The binder, a nanobody, starts out covering a surface of strands and loops on a MoaD/ThiS family protein from Alphaproteobacteria, where hydrophobic side chains lie among acidic ones. None of these binders has been made or tested; all structures and binding effects are predictions.

Target: MPEQAVAPHPNPLPMLERGTGKGNGSPMAHVTLIGNLRQFTGGVTELDIEAANVRQLFVRLGEKHPALAPHLEKGLAVAIDGQIYQDALLQQIGSDSEVHILPQIAGG

Starting binder: QVQLQESGGGLVQAGGSLRLSCVASGRLSYDILMVWFRQAPGKERKFVAAIFGGSTVSAESVKGRFTISRDNAKNTVHLQMNSLKPEDTAVYYCHSVKSRRSEDYWGKGTQVTVSS

The two are predicted to dock like this:
Amino acid sequence: MPEQAVAPHPNPLPMLERGTGKGNGSPMAHVTLIGNLRQFTGGVTELDIEAANVRQLFVRLGEKHPALAPHLEKGLAVAIDGQIYQDALLQQIGSDSEVHILPQIAGG
Amino acid sequence: QVQLQESGGGLVQAGGSLRLSCVASGRLSYDILMVWFRQAPGKERKFVAAIFGGSTVSAESVKGRFTISRDNAKNTVHLQMNSLKPEDTAVYYCHSVKSRRSEDYWGKGTQVTVSS
């Protein structure tokens, strides 16, 4: 897997996010990659991603770590605020939500 | 600080059942993600099942055979393993996943050996 440790979009100023409705303080997900997912990020297991829902989270996460993107496109379960979601790309992410991304369940 | 202790492993014939327990010596909150992993000799550690609040998910290889559950009153997570197969032989680890309110914790593991 090629390593993409530096993406062209590492700008850390999410408060300047070009949005129409400007979410109050832009939702920031605290993301943890579970299990062997770290092999696709060069070992990074924790990161903060600005995202309002799971789809947006997966897109932005894949932009930051391109080797992870194909796995996200297959659909990974996410754990958010006491619930585990599968195939729920529109699931909302709240301000400062803890989001855990679970490894592939092998082609459910 | 949380310390996790697995128990319930052992030697069992194919087709048998085992119930693993993971007892926390600290506080396991309802909103912490708990995961069972397993590692066979010479293999990487693999996801088995997870529980977060009342929600669960399992790896395809164990779906329908293994059930993860939680007893919050006893600070315990269980993995009920039915219809065991030799390929389920591994060390099983309990893991509480890092959050803003908690560090990562791992148990020391419990050996499960399934003979044919």

Numbering is sequential along each chain, not by an antibody scheme. Edited residues belong to the binder, and the residues they touch belong to the target. Each trial builds on the best design so far and is compared with it.

## Trial 1

Histidine goes in place of Phe52 and glutamine in place of Ser55, both in CDR2. Phe52 lies against Ala79 through Gly82 and Ile84; Ser55 touches Gln83 and hydrogen-bonds to Ile84's backbone. Owing to these edits, the modelled complex weakens greatly. His52 bonds to Gly82's backbone and Gln55 to Gln83, but this probably cannot replace the lost packing and the bond to Ile84.

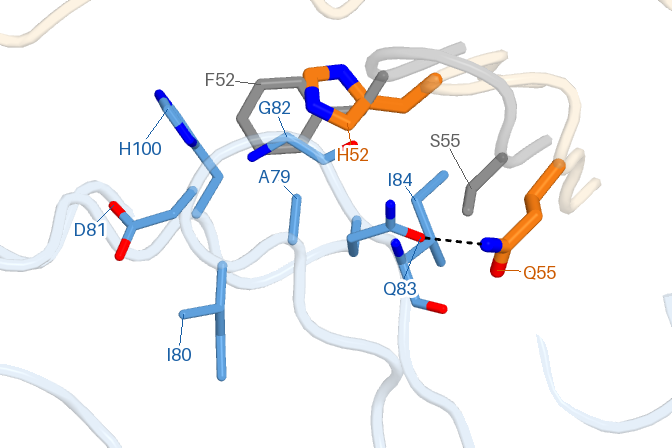
His52 and Gln55 near target Ala79 through Ile84, with old side chains gray, new ones orange and target residues blue. In every panel, a dashed line is a polar contact in that particular model; the discussion ignores those that don't recur across predictions.

## Trial 2

In CDR3, arginine goes in place of Ser102, which has no lasting contact. This binder is predicted to underperform the best design so far. The arginine finds no partner either, but contacts shift elsewhere, and binder Arg100 loses a backbone bond to target Glu98. The effect may be indirect.

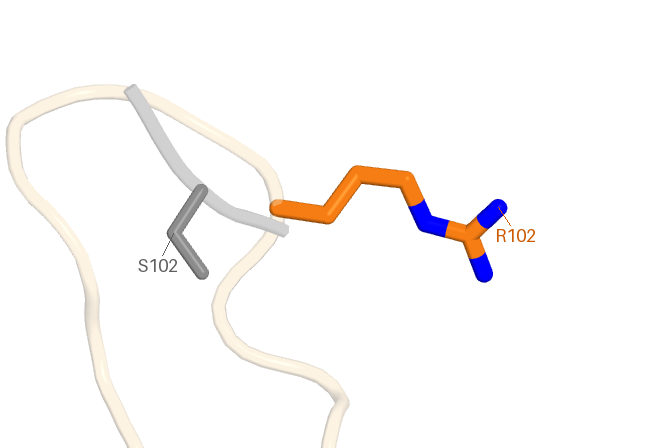
Arg102, with the old binder overlaid on the new pose and no target residue close enough to draw.

## Trial 3

Threonine goes in place of Phe52, which covers Ala79 through Gly82 and Ile84, and leucine in place of Val57, which touches only Ile84. Within the binder, these changes increase predicted affinity, and both are kept. Thr52 rests on Gly82, Gln83 and Ile84, while Leu57 extends to Gln86, Leu102 and Ile105. Broader hydrophobic packing is a plausible reason, though neither edit is isolated.

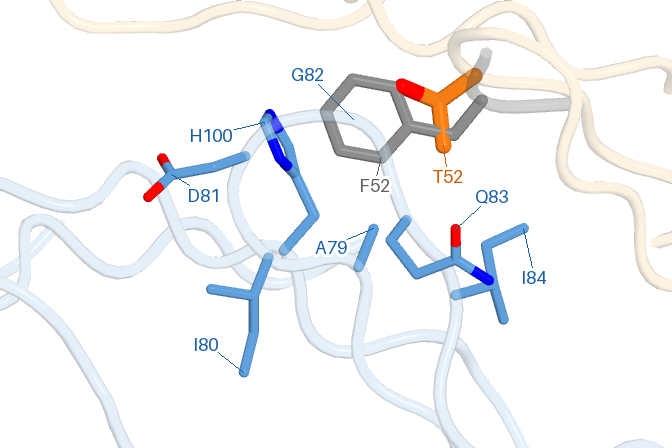
Threonine in place of Phe52, near target Ala79 through Ile84.

## Trial 4

Proline goes in place of both Leu33, which meets Ile34 and His100 from CDR1, and Thr52, which meets Gly82 through Ile84. The pair appears to impair predicted binding severely. No reliable binding arrangement emerges. Proline restricts the backbone and removes its amide hydrogen, so either edit could distort the binding surface.

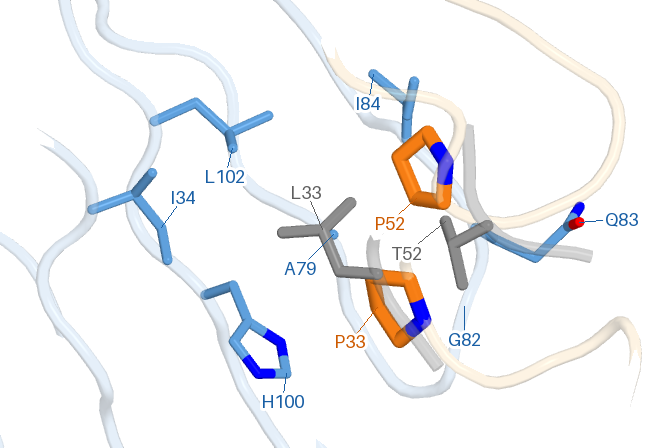
Pro33 and Pro52, with target Ile34, Gly82, Ile84 and His100.

## Trial 5

Arginine again goes in place of Ser102, which still has no stable partner. The modelled complex suggests that binding is essentially unchanged, and the edit is not kept. Arg102 again makes no lasting contact, which may explain why it adds nothing.

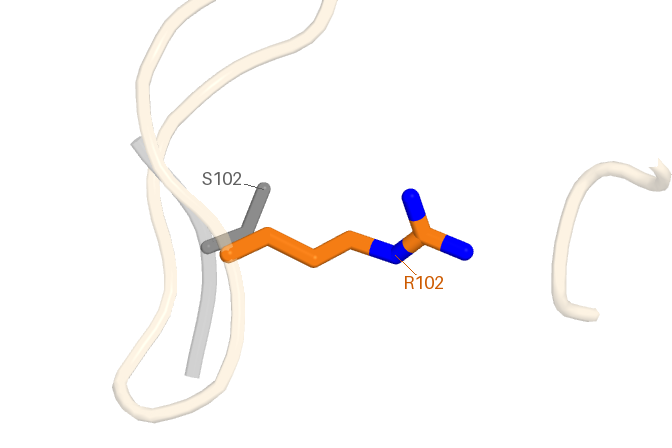
Arginine in place of Ser102, with no target residue within drawing range.

## Trial 6

Leucine goes in place of Ala59, which grazes Ile105 from CDR2, and arginine in place of the unengaged Ser102. What the pair produces is tighter predicted binding, and both are kept. Leu59 packs against Ile105, while Arg102 stays free. Since the arginine alone was neutral in trial 5, the gain probably comes from the longer hydrophobic side chain at 59.

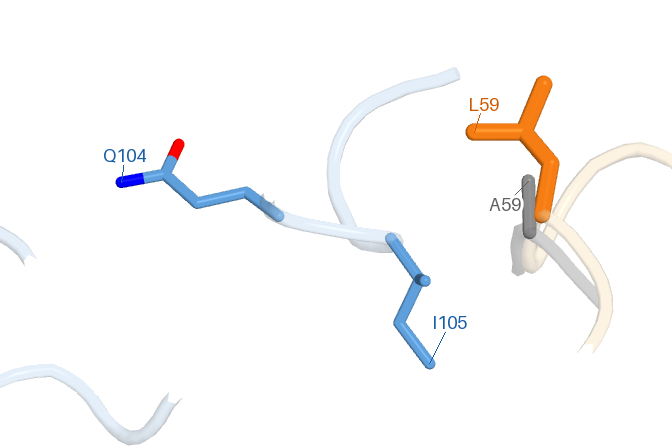
Leucine in place of Ala59, beside target Gln104 and Ile105.

## Trial 7

In CDR1, threonine goes in place of both Asp31, which sits against the like-charged Asp81, and Ile32, which has no regular contact. With these edits, the modelled complex holds about as well as before, and neither is kept. Thr31 touches Gly82 and Thr32 stays free. Removing the charge repulsion brings no evident gain, so it may cost little.

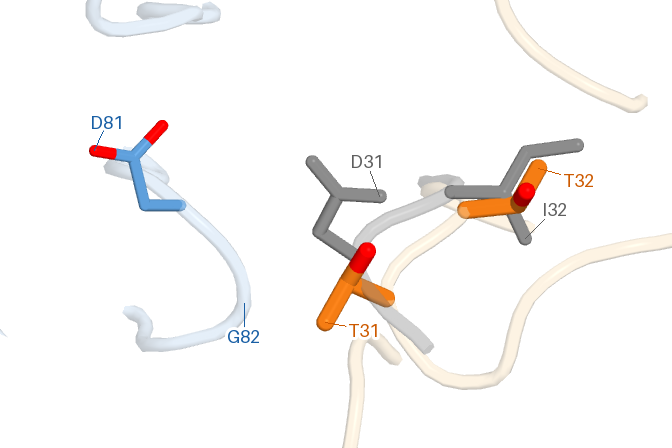
Thr31 and Thr32, near target Asp81 and Gly82.

## Trial 8

Isoleucine goes in place of Ser55, which touches Gln83 and bonds to Ile84's backbone. This binder is predicted to fall far short of the best design so far. Its placement on the target becomes uncertain. Isoleucine is bulkier and has no hydroxyl; like the glutamine of trial 1, it may fail to reproduce serine's close backbone bond.

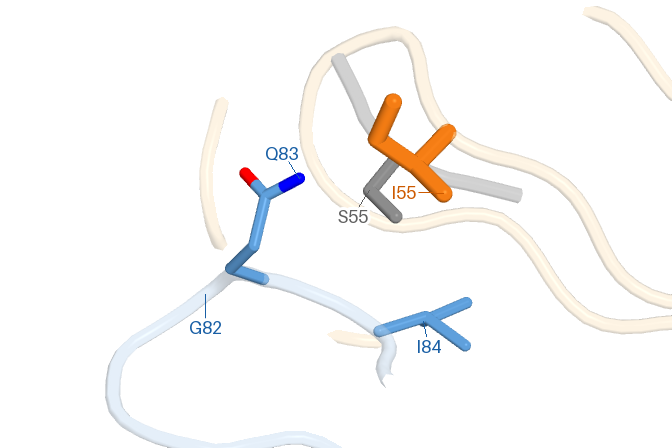
Isoleucine in place of Ser55, with target Gly82, Gln83 and Ile84.

## Trial 9

Arginine goes in place of Gly54, which brushes Gly82, and isoleucine in place of Ser99, which touches Glu98. These changes sharply decrease predicted affinity. Arg54 only skims Gly82 and Gln83, while Ile99 packs against Glu98 and His100. The contacts do not explain the loss, though CDR2 may need glycine's flexibility.

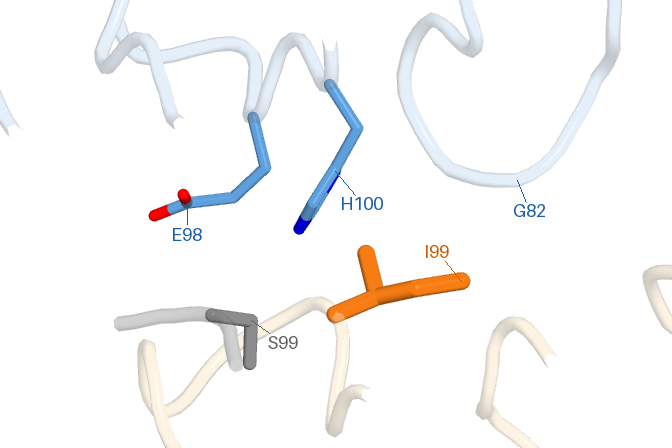
Ile99 near target Glu98 and His100, with the old binder overlaid on the new pose.

## Trial 10

Serine goes in place of Gly53, at the edge of Gly82, and phenylalanine in place of Leu57, which contacts Ala77, Ile84, Gln86, Leu102 and Ile105. The pair appears to impair predicted binding greatly. Ser53 gains nothing and Phe57 loses Ile105. The rigid ring may fit poorly, or the loop may need its glycine.

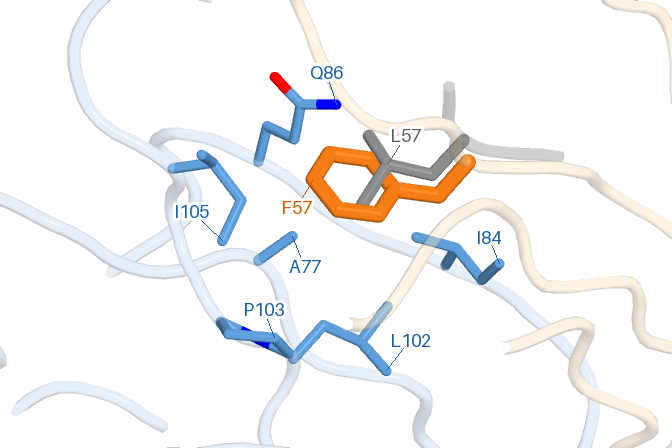
Phenylalanine in place of Leu57, among target Ala77, Ile84, Leu102 and Ile105.

## Trial 11

Tyrosine goes in place of Leu33, which lies against Ile34 and His100. The modelling suggests that this loosens binding drastically. No dependable complex is found. The site probably suits a medium aliphatic side chain and lacks room for an aromatic ring.

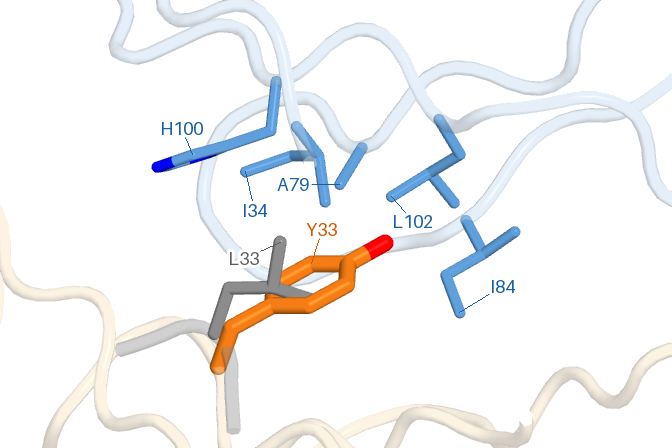
Tyrosine in place of Leu33, with target Ile34, His100 and Leu102.

## Trial 12

Valine goes in place of both Thr52, against Gly82 through Ile84, and Leu57, in the hydrophobic patch around Ile84 and Leu102. What these edits produce is weaker predicted binding. Val52 keeps threonine's contacts, but Val57 no longer reaches Ala77 or Leu102. Lost reach seems the likelier cause, although the missing hydroxyl at 52 could contribute.

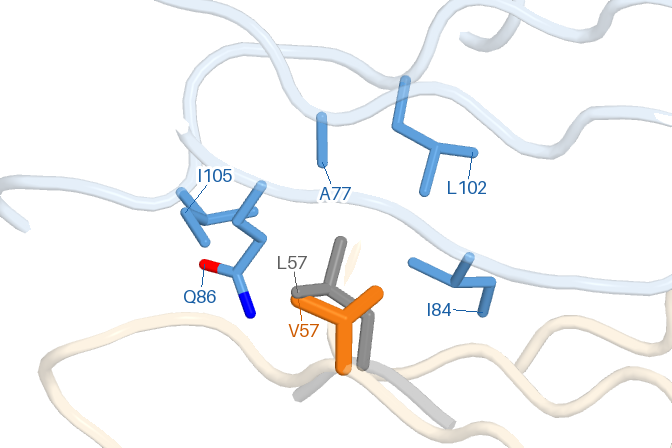
Valine in place of Leu57, with target Ala77, Ile84, Leu102 and Ile105.

## Trial 13

Methionine goes in place of Thr52, against Gly82 through Ile84, and glutamine in place of Arg100. The arginine touches His30, forms salt bridges with Asp48 and Asp96, and bonds through its backbone to Glu98. Owing to these edits, the modelled complex weakens. Met52 adds Ala79, but Gln100 touches only Glu46. Losing a positive charge on this acidic surface may outweigh the extra packing.

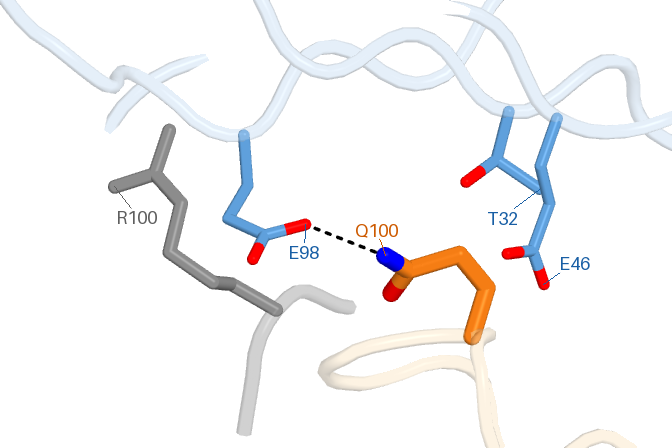
Gln100 near target Thr32, Glu46 and Glu98, with the old binder overlaid on the new pose.

## Trial 14

Arginine goes in place of both Gly53, which brushes Gly82, and Lys98. The lysine touches Thr32, forms a salt bridge with Glu46 and bonds through its backbone to His100. This binder is predicted to do far worse than the best design so far. Arg53 bonds to Asp81's backbone, and Arg98 leaves Glu46 for Glu98. As in trial 10, replacing the glycine may strain CDR2, though either edit could be responsible.

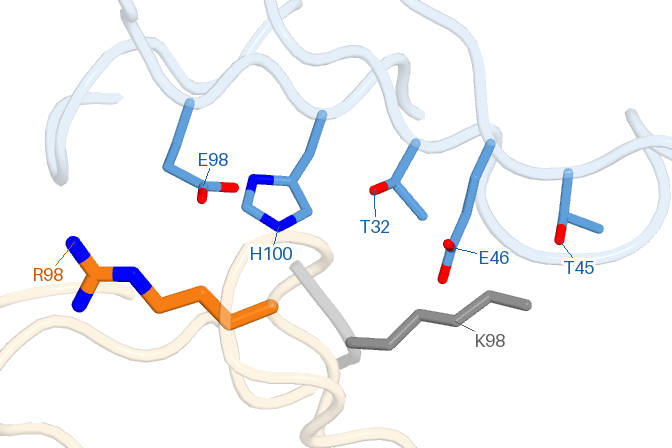
Arginine in place of Lys98, near target Thr32, Glu46, Glu98 and His100.

## Trial 15

Asparagine goes in place of Lys98, the partner of Thr32, Glu46 and His100. This change increases predicted affinity and is kept. Asn98 hardly touches the target, only grazing Glu98, but binder Val97 gains target Thr32 and binder Leu33 gains target Leu102. The shorter side chain may let its neighbours settle closer, and the lysine's salt bridge appears dispensable.

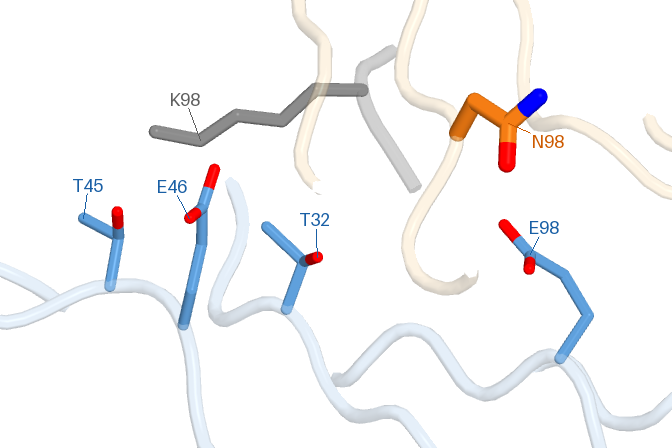
Asparagine in place of Lys98, near target Thr32, Glu46 and Glu98.

## Trial 16

Histidine goes in place of Arg102, which now lies against Glu46 and forms a salt bridge with Asp48. The edit appears to impair predicted binding greatly. His102 hydrogen-bonds to Glu46 but loses the bridge, and binder Val97 loses a backbone bond to target His100. With CDR3 in this arrangement, arginine's length and charge probably matter as they did not earlier.

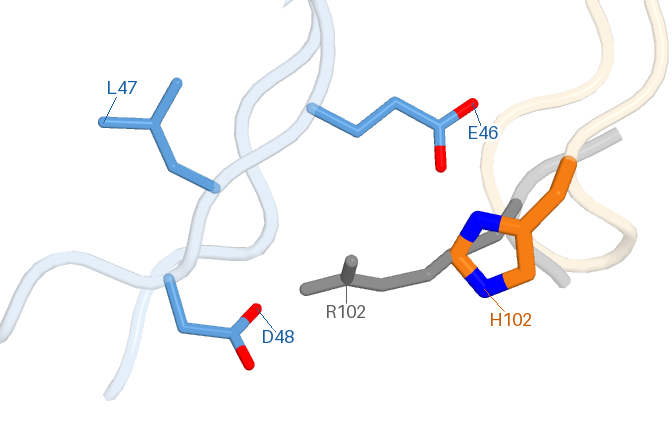
Histidine in place of Arg102, beside target Glu46, Leu47 and Asp48.

## What the target wants

The best design overall comes from trial 15. It carries Thr52, Leu57, Leu59, Asn98 and Arg102, and is predicted to bind far better than the starting binder.

Final binder: QVQLQESGGGLVQAGGSLRLSCVASGRLSYDILMVWFRQAPGKERKFVAAITGGSTLSLESVKGRFTISRDNAKNTVHLQMNSLKPEDTAVYYCHSVNSRRREDYWGKGTQVTVSS

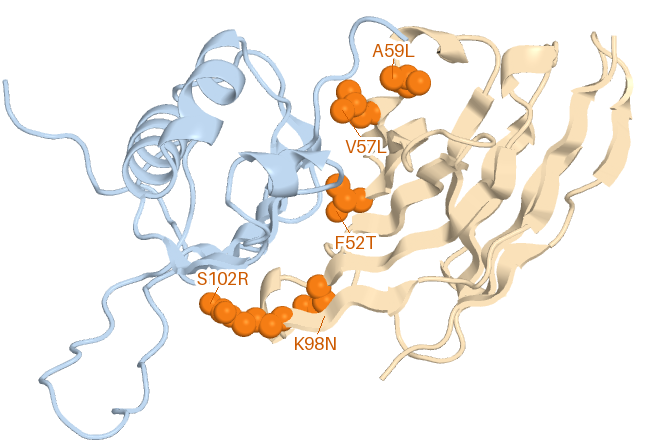
The final complex, with the target pale blue, the binder pale orange and the changed side chains as orange spheres.

The predictions favor leucines on the target's hydrophobic surface: binder Leu33 against Ile34, His100 and Leu102, Leu57 against Ala77, Ile84, Leu102 and Ile105, and Leu59 against Ile105. In CDR2 they favor threonine at 52, alongside Leu57, and a small serine at 55 that bonds to target Ile84's backbone.

In CDR3 they favor arginines facing the target's acids, Arg100 toward Asp81 and Glu98 and Arg102 toward Asp48, with the shorter, neutral asparagine at 98.

They disfavor tyrosine at binder position 33 and isoleucine at 55. On the less certain evidence of paired edits, they also argue against prolines at 33 and 52, valine or phenylalanine at 57, and replacing Gly53 or Gly54.